# Side-chain changes in a minibinder against a Lactobacillaceae thioesterase domain-containing protein

The target is a thioesterase domain-containing protein from Lactobacillaceae: MNILENFGIKIQHLDPQKTEITMAVTDRTKQPYGLLHGGMNSVLAETAASLAANAYLPEEKVAVGVNIETHHLKAVTGGELSAQATPLHLGQRLMVYQVAIHLVGNPELTSMSTVTLTAQPAPK

The starting design is a 78-residue minibinder: SEDRPFSPRQFKALFGAVRVFYGPYLSRDDLREIVANRRKPIGELRAIIIRIFRKNGLASQIAPLNEIIDFVADKVPQ

The predicted pose of the binder on its target:
Amino acid sequence: MNILENFGIKIQHLDPQKTEITMAVTDRTKQPYGLLHGGMNSVLAETAASLAANAYLPEEKVAVGVNIETHHLKAVTGGELSAQATPLHLGQRLMVYQVAIHLVGNPELTSMSTVTLTAQPAPK
Amino acid sequence: SEDRPFSPRQFKALFGAVRVFYGPYLSRDDLREIVANRRKPIGELRAIIIRIFRKNGLASQIAPLNEIIDFVADKVPQ
């Protein structure tokens, strides 16, 4: 599945200290029983954290994902998800983000992730 | 306006987003070309990335790409 093909992911805010993306819950993001595909929480979390980490790093570096741990806290059947990445650690080599996911308009968490990224040289 | 280059901060945001959303569909040479042209005026860099997208079968993604470029130009501080 092409995660970028019409998923409706939008950047709402882009900063190393806070990055927010949103995504509509549509038929393309659901498994057969009308529930959000469980992997979409991890995709959203890594996306938000990667955007934030790349904005943090200097021009000659890029962020590469190393690990993600995702907790699926509530089933989602529709609406729009917000994923907000905030740093737990920002170093020269390692960045760790916490990503909180909730439905827009409802502060209750639907998922929580920790994303670890490493700094690598940008393509030359 | 598009006659100026992105600031280094703005380019980092743009390149990061391009890699995150489209990296799997772009070659290493494509990514190098984007970086090599980072100091060109925004309009020229936009045209280069659009050409890369067309070459890689991403014509349907040009409108979303333009939204990302416009977001970075307008909302990411210089």
């Amino acid at each position: 599945m092409n995660i970028l093909e019409n998923f409706g992911i939008k950047i709402q805010h882009l900063d190393p200290q806070k990055t927010e993306i949103t995504m509509a819950v549509t038929d393309r993001t659901k498994q057969p029983y009308g529930l959000l595909h469980g992997g979409m929480n991890s995709v959203l979390a890594e996306t938000a954290a990667s955007l934030a980490a790349n904005a943090y790093l200097p021009e000659e570096k890029v962020a590469v994902g190393v690990n993600i741990e995702t907790h699926h806290l509530k089933a989602v059947t529709g609406g729009e998800l917000s994923a907000q990445a905030t740093p737990l650690h920002l170093g020269q080599r390692l960045m760790v983000y916490q990503v909180a996911i909730h439905l827009v308009g409802n502060p209750e968490l639907t998922s929580m992730s920790t994303v670890t990224l490493t700094a690598q040289p940008a393509p030359k | 306006s598009e006659d100026r280059p992105f600031s280094p901060r703005q380019f980092k945001a743009l390149f990061g987003a391009v890699r995150v959303f489209y990296g799997p569909y772009l070659s290493r040479d494509d990514l190098r070309e984007i970086v090599a042209n980072r100091r060109k005026p925004i309009g020229e860099l936009r045209a280069i990335i659009i050409r890369i997208f067309r070459k890689n079968g991403l014509a349907s993604q040009i409108a979303p790409l333009n939204e990302i470029i416009d977001f970075v130009a307008d909302k990411v501080p210089q």

The site has a hydrophobic patch around target Leu4, Ile9, Ile11, Thr47 and Leu51, a strand running through Asp15, a loop carrying Glu59, and a tail ending in Pro123 and Lys124. The binder's first helix supplies most of the contacts, while its second meets the tail and its fourth meets the strand. All structures and binding effects here come from computation, not measurement.

## Arg9 to His

Is changing binder Arg9 to His likely to harm binding? Yes, it is predicted to be harmful. Arg9, on the first helix, forms a salt bridge with target Asp15. Histidine is shorter and mostly uncharged, so it probably cannot keep that pairing, although the variant's placement is too uncertain to tell.

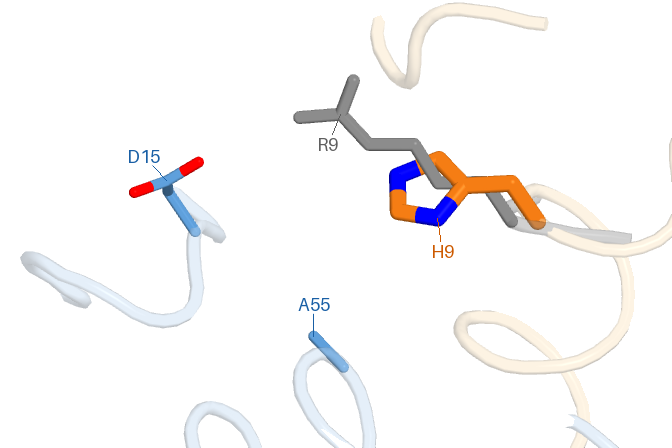
Binder Arg9 to His beside target Asp15 and Ala55, with the old side chain gray, the new one orange and target residues blue. Only one of the repeated predictions is pictured each time, with dashes for its possible hydrogen bonds; the text goes by what most predictions agree on, which may be fewer bonds.

## Phe71 to Gln

Does Phe71 to Gln give a tighter or a looser binder than the starting design? Looser, by prediction. From the fourth helix, Phe71 lies against target Ile11, Gln12, His13 and Leu14. The variant has no reliable bound model, but a flexible polar amide is plausibly a poor substitute for a broad nonpolar ring.

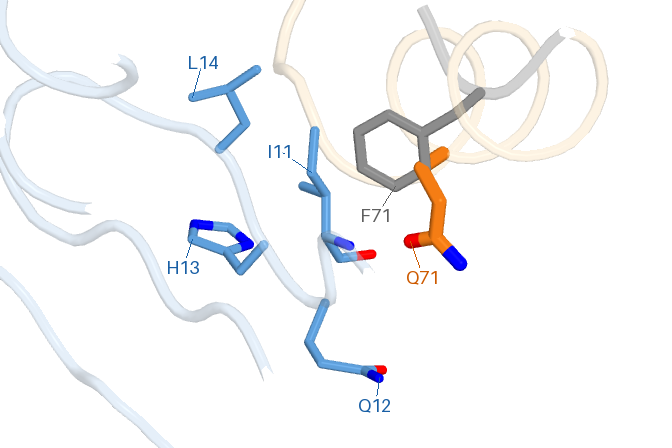
Binder Phe71 to Gln, with target Ile11, Gln12, His13 and Leu14.

## Val20 to His

Is Val20 to His enhancing, neutral or detrimental? Its computed effect is strongly detrimental. Val20, on the first helix, nestles against target Thr47, Ser50 and Leu51. Where histidine would sit is unclear, but its larger, polar ring may fit badly against that target helix.

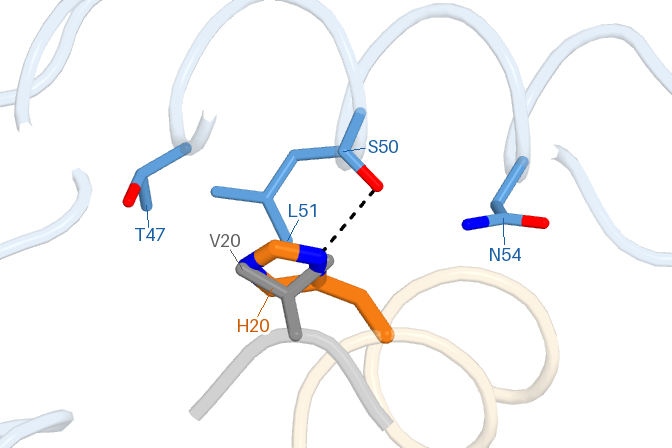
Binder Val20 to His, with target Thr47, Ser50, Leu51 and Asn54.

## Tyr22 to Gly

Does Tyr22 to Gly strengthen binding? No, predicted binding gets much weaker. Tyr22 rests against target Leu4. Glycine removes the ring and also makes the binder's first helix more flexible. Either could matter, and without a dependable structure we cannot separate them.

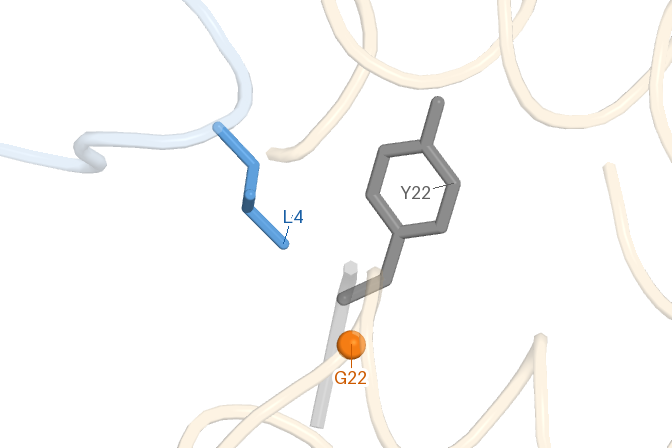
Binder Tyr22 to Gly, with target Leu4.

## Val20 to Tyr

Should Val20 to Tyr gain or lose affinity? It is expected to lose affinity. A large aromatic ring now needs room where valine meets target Thr47, Ser50 and Leu51. Crowding is a reasonable guess, though the new contacts are unresolved, and size alone cannot explain why the smaller histidine fares worse.

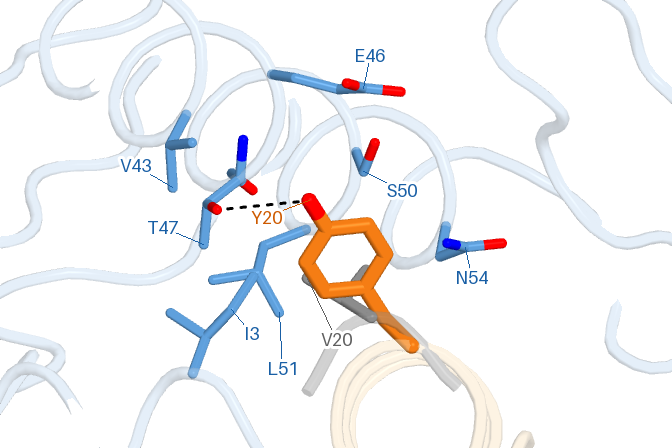
Binder Val20 to Tyr, with target residues including Thr47, Ser50 and Leu51.

## Tyr22 to Pro

What do you think: does Tyr22 to Pro make the binder stick better? No, modelled binding is far worse, and no trustworthy arrangement emerges. Proline gives up the ring that meets target Leu4 and lacks the backbone hydrogen used in helical hydrogen bonds. Since glycine also fares badly, disturbance of the first helix is a plausible shared cause.

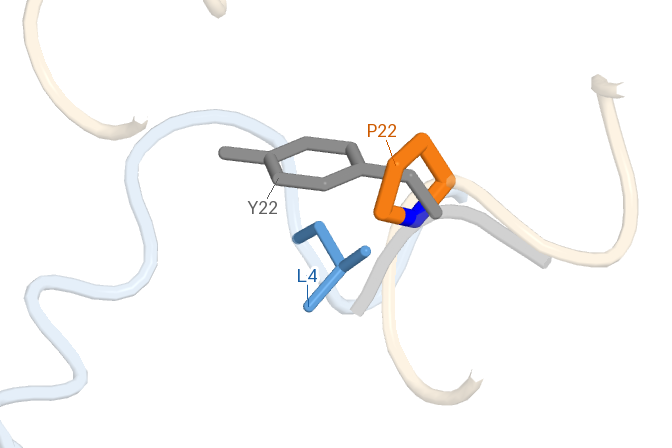
Binder Tyr22 to Pro, laid onto the earlier design's pose, with target Leu4.

## Val35 to Met

Is Val35 to Met likely to be harmful? No, the prediction is a large benefit, and this variant replaces the starting design as the current lead. On the second helix, Val35 only grazes target Pro123, while the longer, flexible methionine brushes Glu59, Ala122 and Pro123.

Elsewhere, binder Pro8 and Phe11 gain contact with target Glu59, and binder Ala13 with target Leu14. Methionine's own contacts are light, so the gain may reflect a wider settling of the interface. Binder Tyr22 leaves target Leu4, suggesting that this contact is dispensable.

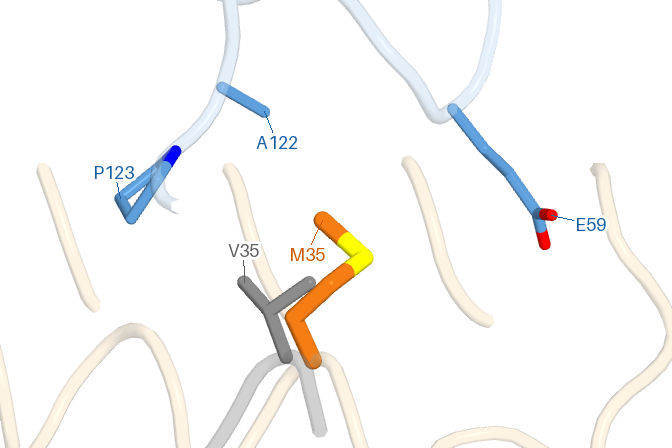
Binder Val35 to Met, with target Glu59, Ala122 and Pro123.

## Val20 to Ser

Against the current lead, which carries Met35, is the Val20 to Ser variant tighter or looser? Much looser, in the computation. Its placement is uncertain, but serine is hardly too bulky. More likely, a small polar group cannot replace valine's nonpolar packing against target Thr47, Ser50 and Leu51.

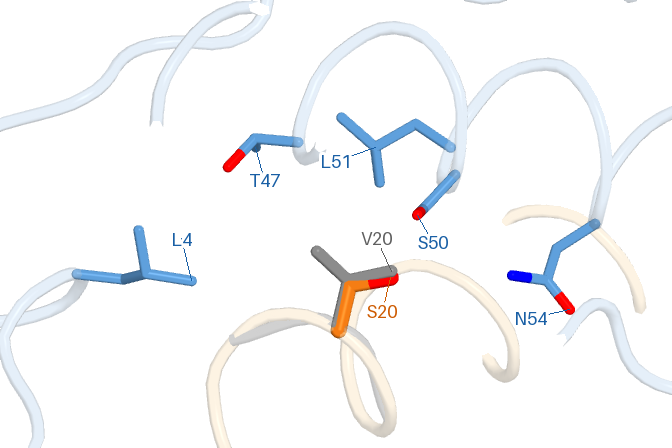
Binder Val20 to Ser, laid onto the earlier design's pose, with target Leu4, Thr47, Ser50, Leu51 and Asn54.

## Arg32 to Met

How would you classify Arg32 to Met: enhancing, neutral or detrimental? It is predicted to be severely detrimental. Arg32, on the second helix, lies along target Pro123 and Lys124 and hydrogen bonds to the Lys124 backbone. Methionine's side chain cannot donate such a bond, but with no credible bound structure, the cause of the loss stays open.

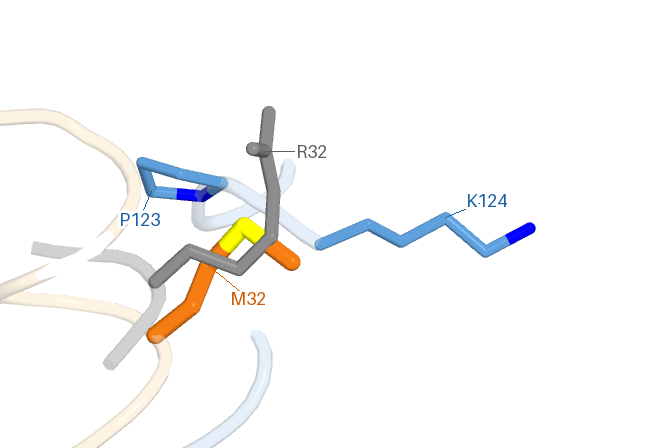
Binder Arg32 to Met, with target Pro123 and Lys124.

## Ala17 to Ser

Does Ala17 to Ser strengthen binding? No, computed binding is much weaker. Ala17, on the first helix, lightly touches target Ile11 and Leu51, and serine keeps those touches while also brushing Leu14. All of these neighbours are hydrophobic, so the likely cost is taking a hydroxyl out of water without offering it a partner.

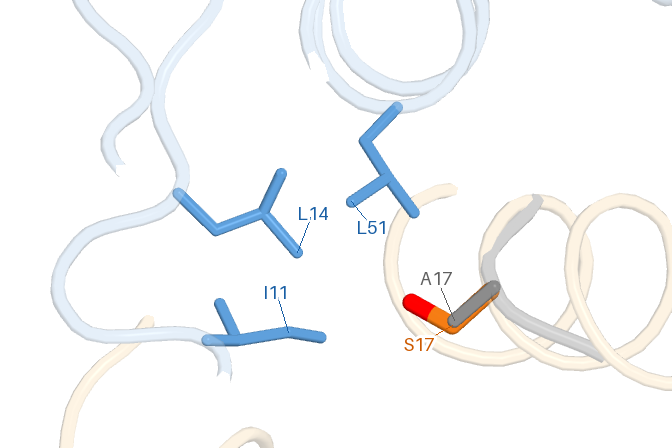
Binder Ala17 to Ser, with target Ile11, Leu14 and Leu51.

## Phe71 to Trp

Is the Phe71 to Trp variant likely to gain or lose affinity? The prediction is a loss. Tryptophan keeps target Ile11 and Leu14 but gives up Gln12 and His13, and the return of binder Tyr22 to target Leu4 does not compensate. The bigger ring apparently follows the strand less well than phenylalanine.

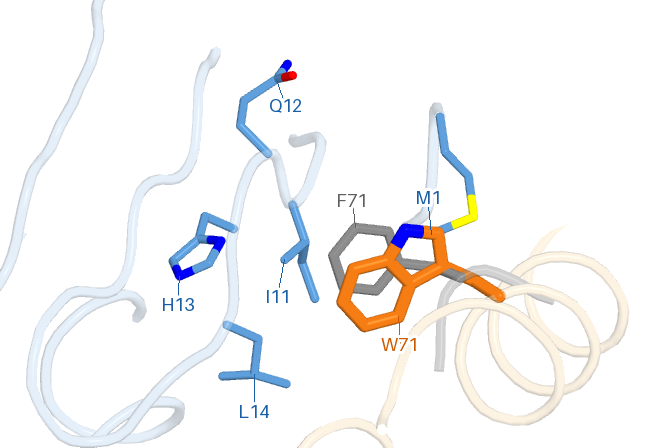
Binder Phe71 to Trp, with target Met1, Ile11, Gln12, His13 and Leu14.

## Val20 to Leu

Would you expect Val20 to Leu to make the binder stick better? No, predicted binding is far worse, with no well-defined bound position. Leucine is hydrophobic, but it is longer than valine and branches farther from the backbone. Together with histidine, tyrosine and serine, it suggests that the surface at target Thr47, Ser50 and Leu51 selects for both compact shape and nonpolar character.

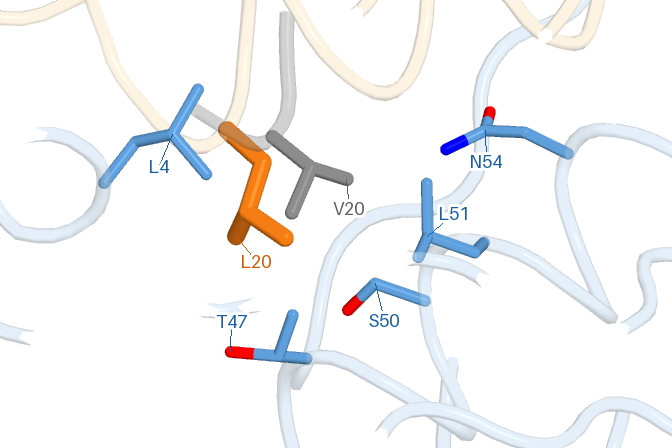
Binder Val20 to Leu, with target Leu4, Thr47, Ser50, Leu51 and Asn54.

## Arg32 to Gly

Is Arg32 to Gly likely to harm binding? No, it is predicted to be about neutral, and the current lead keeps arginine. Glycine only skims target Pro123 and Lys124, the hydrogen bond disappears, and binder Pro8 leaves target Glu59. Arginine's contacts therefore seem unnecessary, and losing them cannot by itself explain the methionine result.

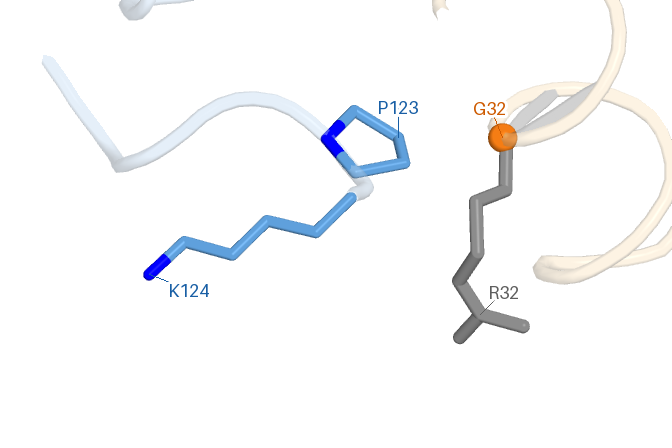
Binder Arg32 to Gly, with target Pro123 and Lys124.

## Arg19 to Ile

Is the Arg19 to Ile variant tighter or looser than the current lead? Tighter, as modelled, so Ile19 is carried forward with Met35. On the first helix, arginine contacts target Val62 and hydrogen bonds to the Ala63 backbone, whereas isoleucine keeps only Val62.

Binder Lys12 gains a hydrogen bond to target Asn54, while binder Pro8 loses target Glu59 and binder Phe15 loses target Val62 and Pro123. A compact hydrophobic group may suit Val62 better than a long charged one, though these mixed shifts leave the reason unsettled.

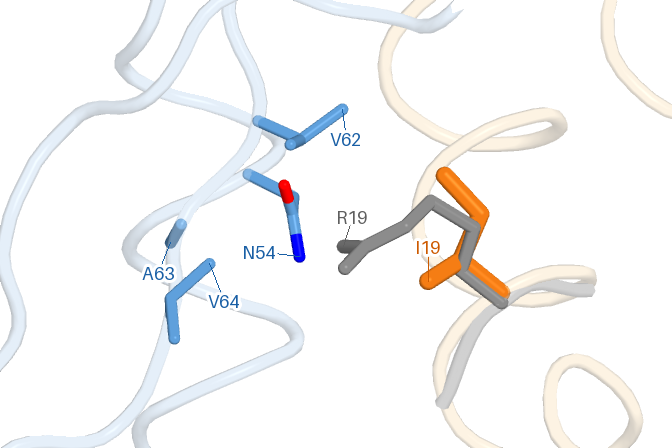
Binder Arg19 to Ile, with target Asn54, Val62, Ala63 and Val64.

## Met35 to Tyr

Is Met35 to Tyr enhancing, neutral or detrimental? Its computed effect is roughly neutral, so Met35 stays. In the current lead, methionine just reaches target Glu59 and Ala122, while tyrosine presses against both and against Lys124. Binder Pro8 and Phe15 also regain target Glu59 and Pro123, respectively. More contact need not mean better predicted binding, perhaps because these target loops are flexible.

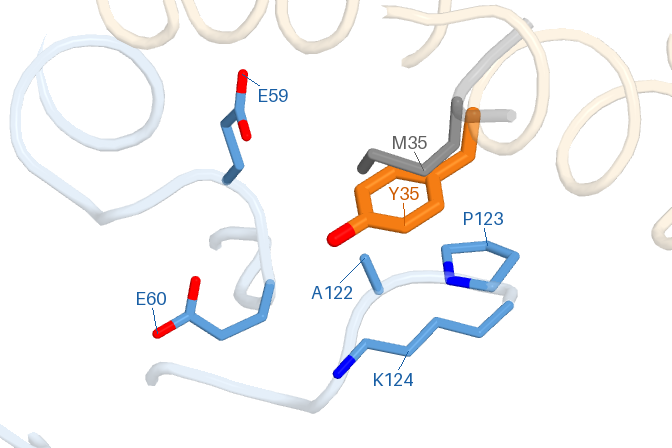
Binder Met35 to Tyr, with target Glu59, Glu60, Ala122, Pro123 and Lys124.

## Phe21 to Tyr

Does Phe21 to Tyr strengthen binding? No, predicted binding weakens sharply. Phe21, on the first helix, sits among target Leu4, Ile9, Ile11, Thr47 and Leu51. Tyrosine hydrogen bonds to the target's Ile9 backbone and, through its own backbone, to target Asn2, but no longer packs against Ile9 or Thr47. Binder Lys12 also loses its hydrogen bonds to target Asn54. Accommodating the hydroxyl probably disturbs a close hydrophobic fit.

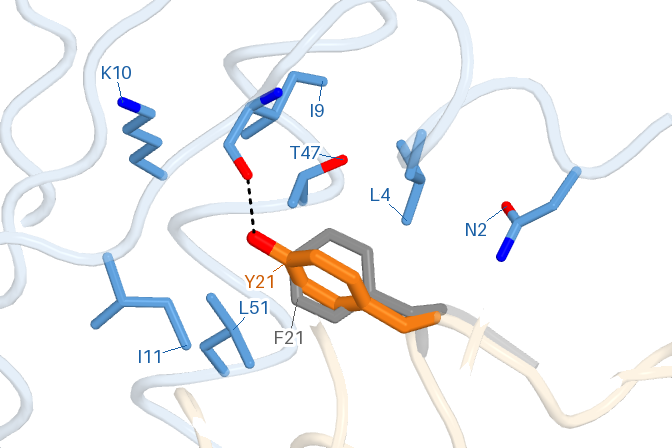
Binder Phe21 to Tyr, with target residues including Asn2, Leu4, Ile9, Ile11, Thr47 and Leu51.

## Phe11 to Trp

Should Phe11 to Trp gain or lose affinity? It is expected to gain, and Trp11 joins Ile19 and Met35 in the current lead. Either ring at this first-helix position lies against target Glu59, so the differences appear elsewhere. Binder Lys12 gains a hydrogen bond to the target's Pro58 backbone and loses one to Asn54. Binder Phe15 and Met35 settle against target Pro123 and Ala122, respectively, while binder Phe71 leaves target Leu14. The larger ring may seat the binder better against the loop and tail.

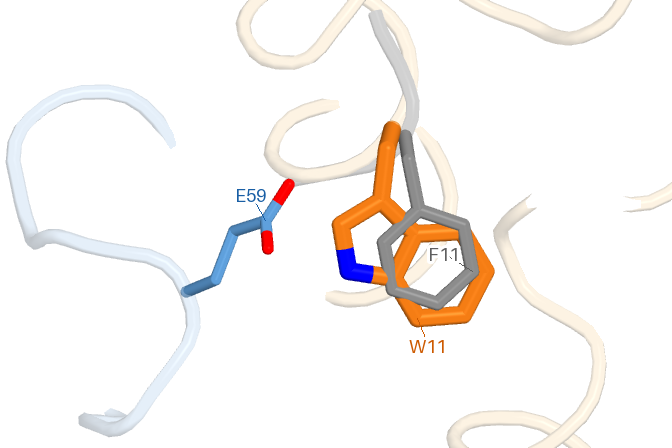
Binder Phe11 to Trp, with target Glu59.

## Tyr25 to Phe

What is your view: does Tyr25 to Phe make the binder stick better? No, predicted binding stays roughly where it is, and Tyr25 is kept. From the first helix, both rings rest against target Met1 and Asn2, but only tyrosine hydrogen bonds to their backbone. Those bonds seem to add little, possibly because water competes well at a chain end.

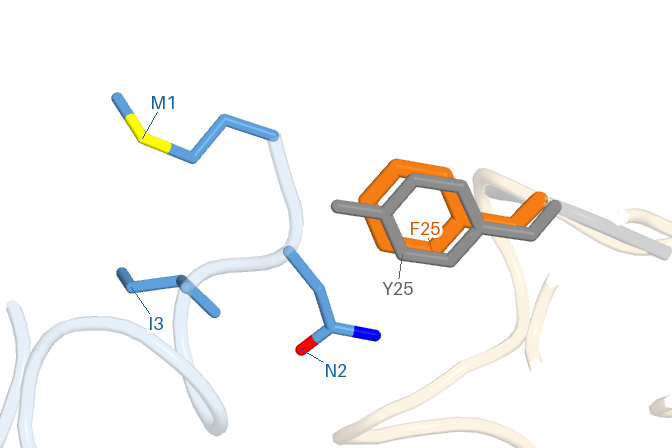
Binder Tyr25 to Phe, with target Met1, Asn2 and Ile3.

## What does this target want from a binder?

The best design combines Val35 to Met, Arg19 to Ile and Phe11 to Trp. Its interface is confidently modelled, and it is predicted to bind far better than the start.

Its sequence is: SEDRPFSPRQWKALFGAVIVFYGPYLSRDDLREIMANRRKPIGELRAIIIRIFRKNGLASQIAPLNEIIDFVADKVPQ

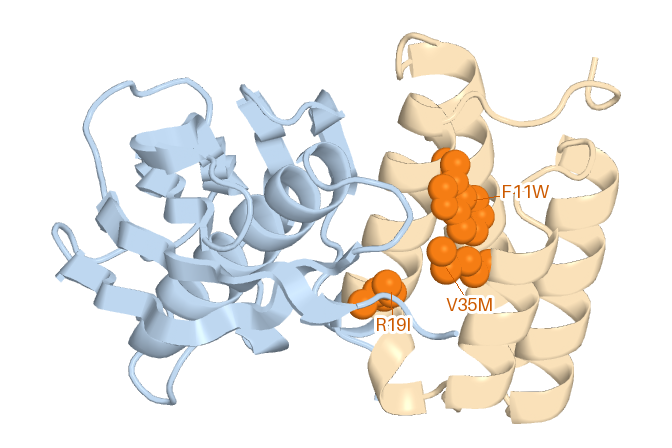
The final complex, with the target pale blue, the binder pale orange, and binder Trp11, Ile19 and Met35 as orange spheres.

The predictions favor a closely fitted, nonpolar center on the binder's first helix: small Ala17 near target Ile11 and Leu51, compact Val20 against the target helix, and Phe21 in the hydrophobic patch. Around it, they prefer Phe71 along the target strand and positively charged Arg9 opposite target Asp15. The computed gains come from hydrophobic side chains outside that center, with Trp11 by target Glu59, Ile19 on target Val62, and Met35 by the target's tail, where tyrosine does about as well.

The predictions argue against adding hydroxyls at binder positions 17, 20 and 21, enlarging Val20 or Phe71, making position 71 polar, and putting glycine or proline at position 22. The hydrogen bonds of binder Tyr25 and Arg32 appear optional, although methionine at position 32 is strongly disfavored. Overall, predicted binding follows how well a side chain fits more closely than how many contacts it makes.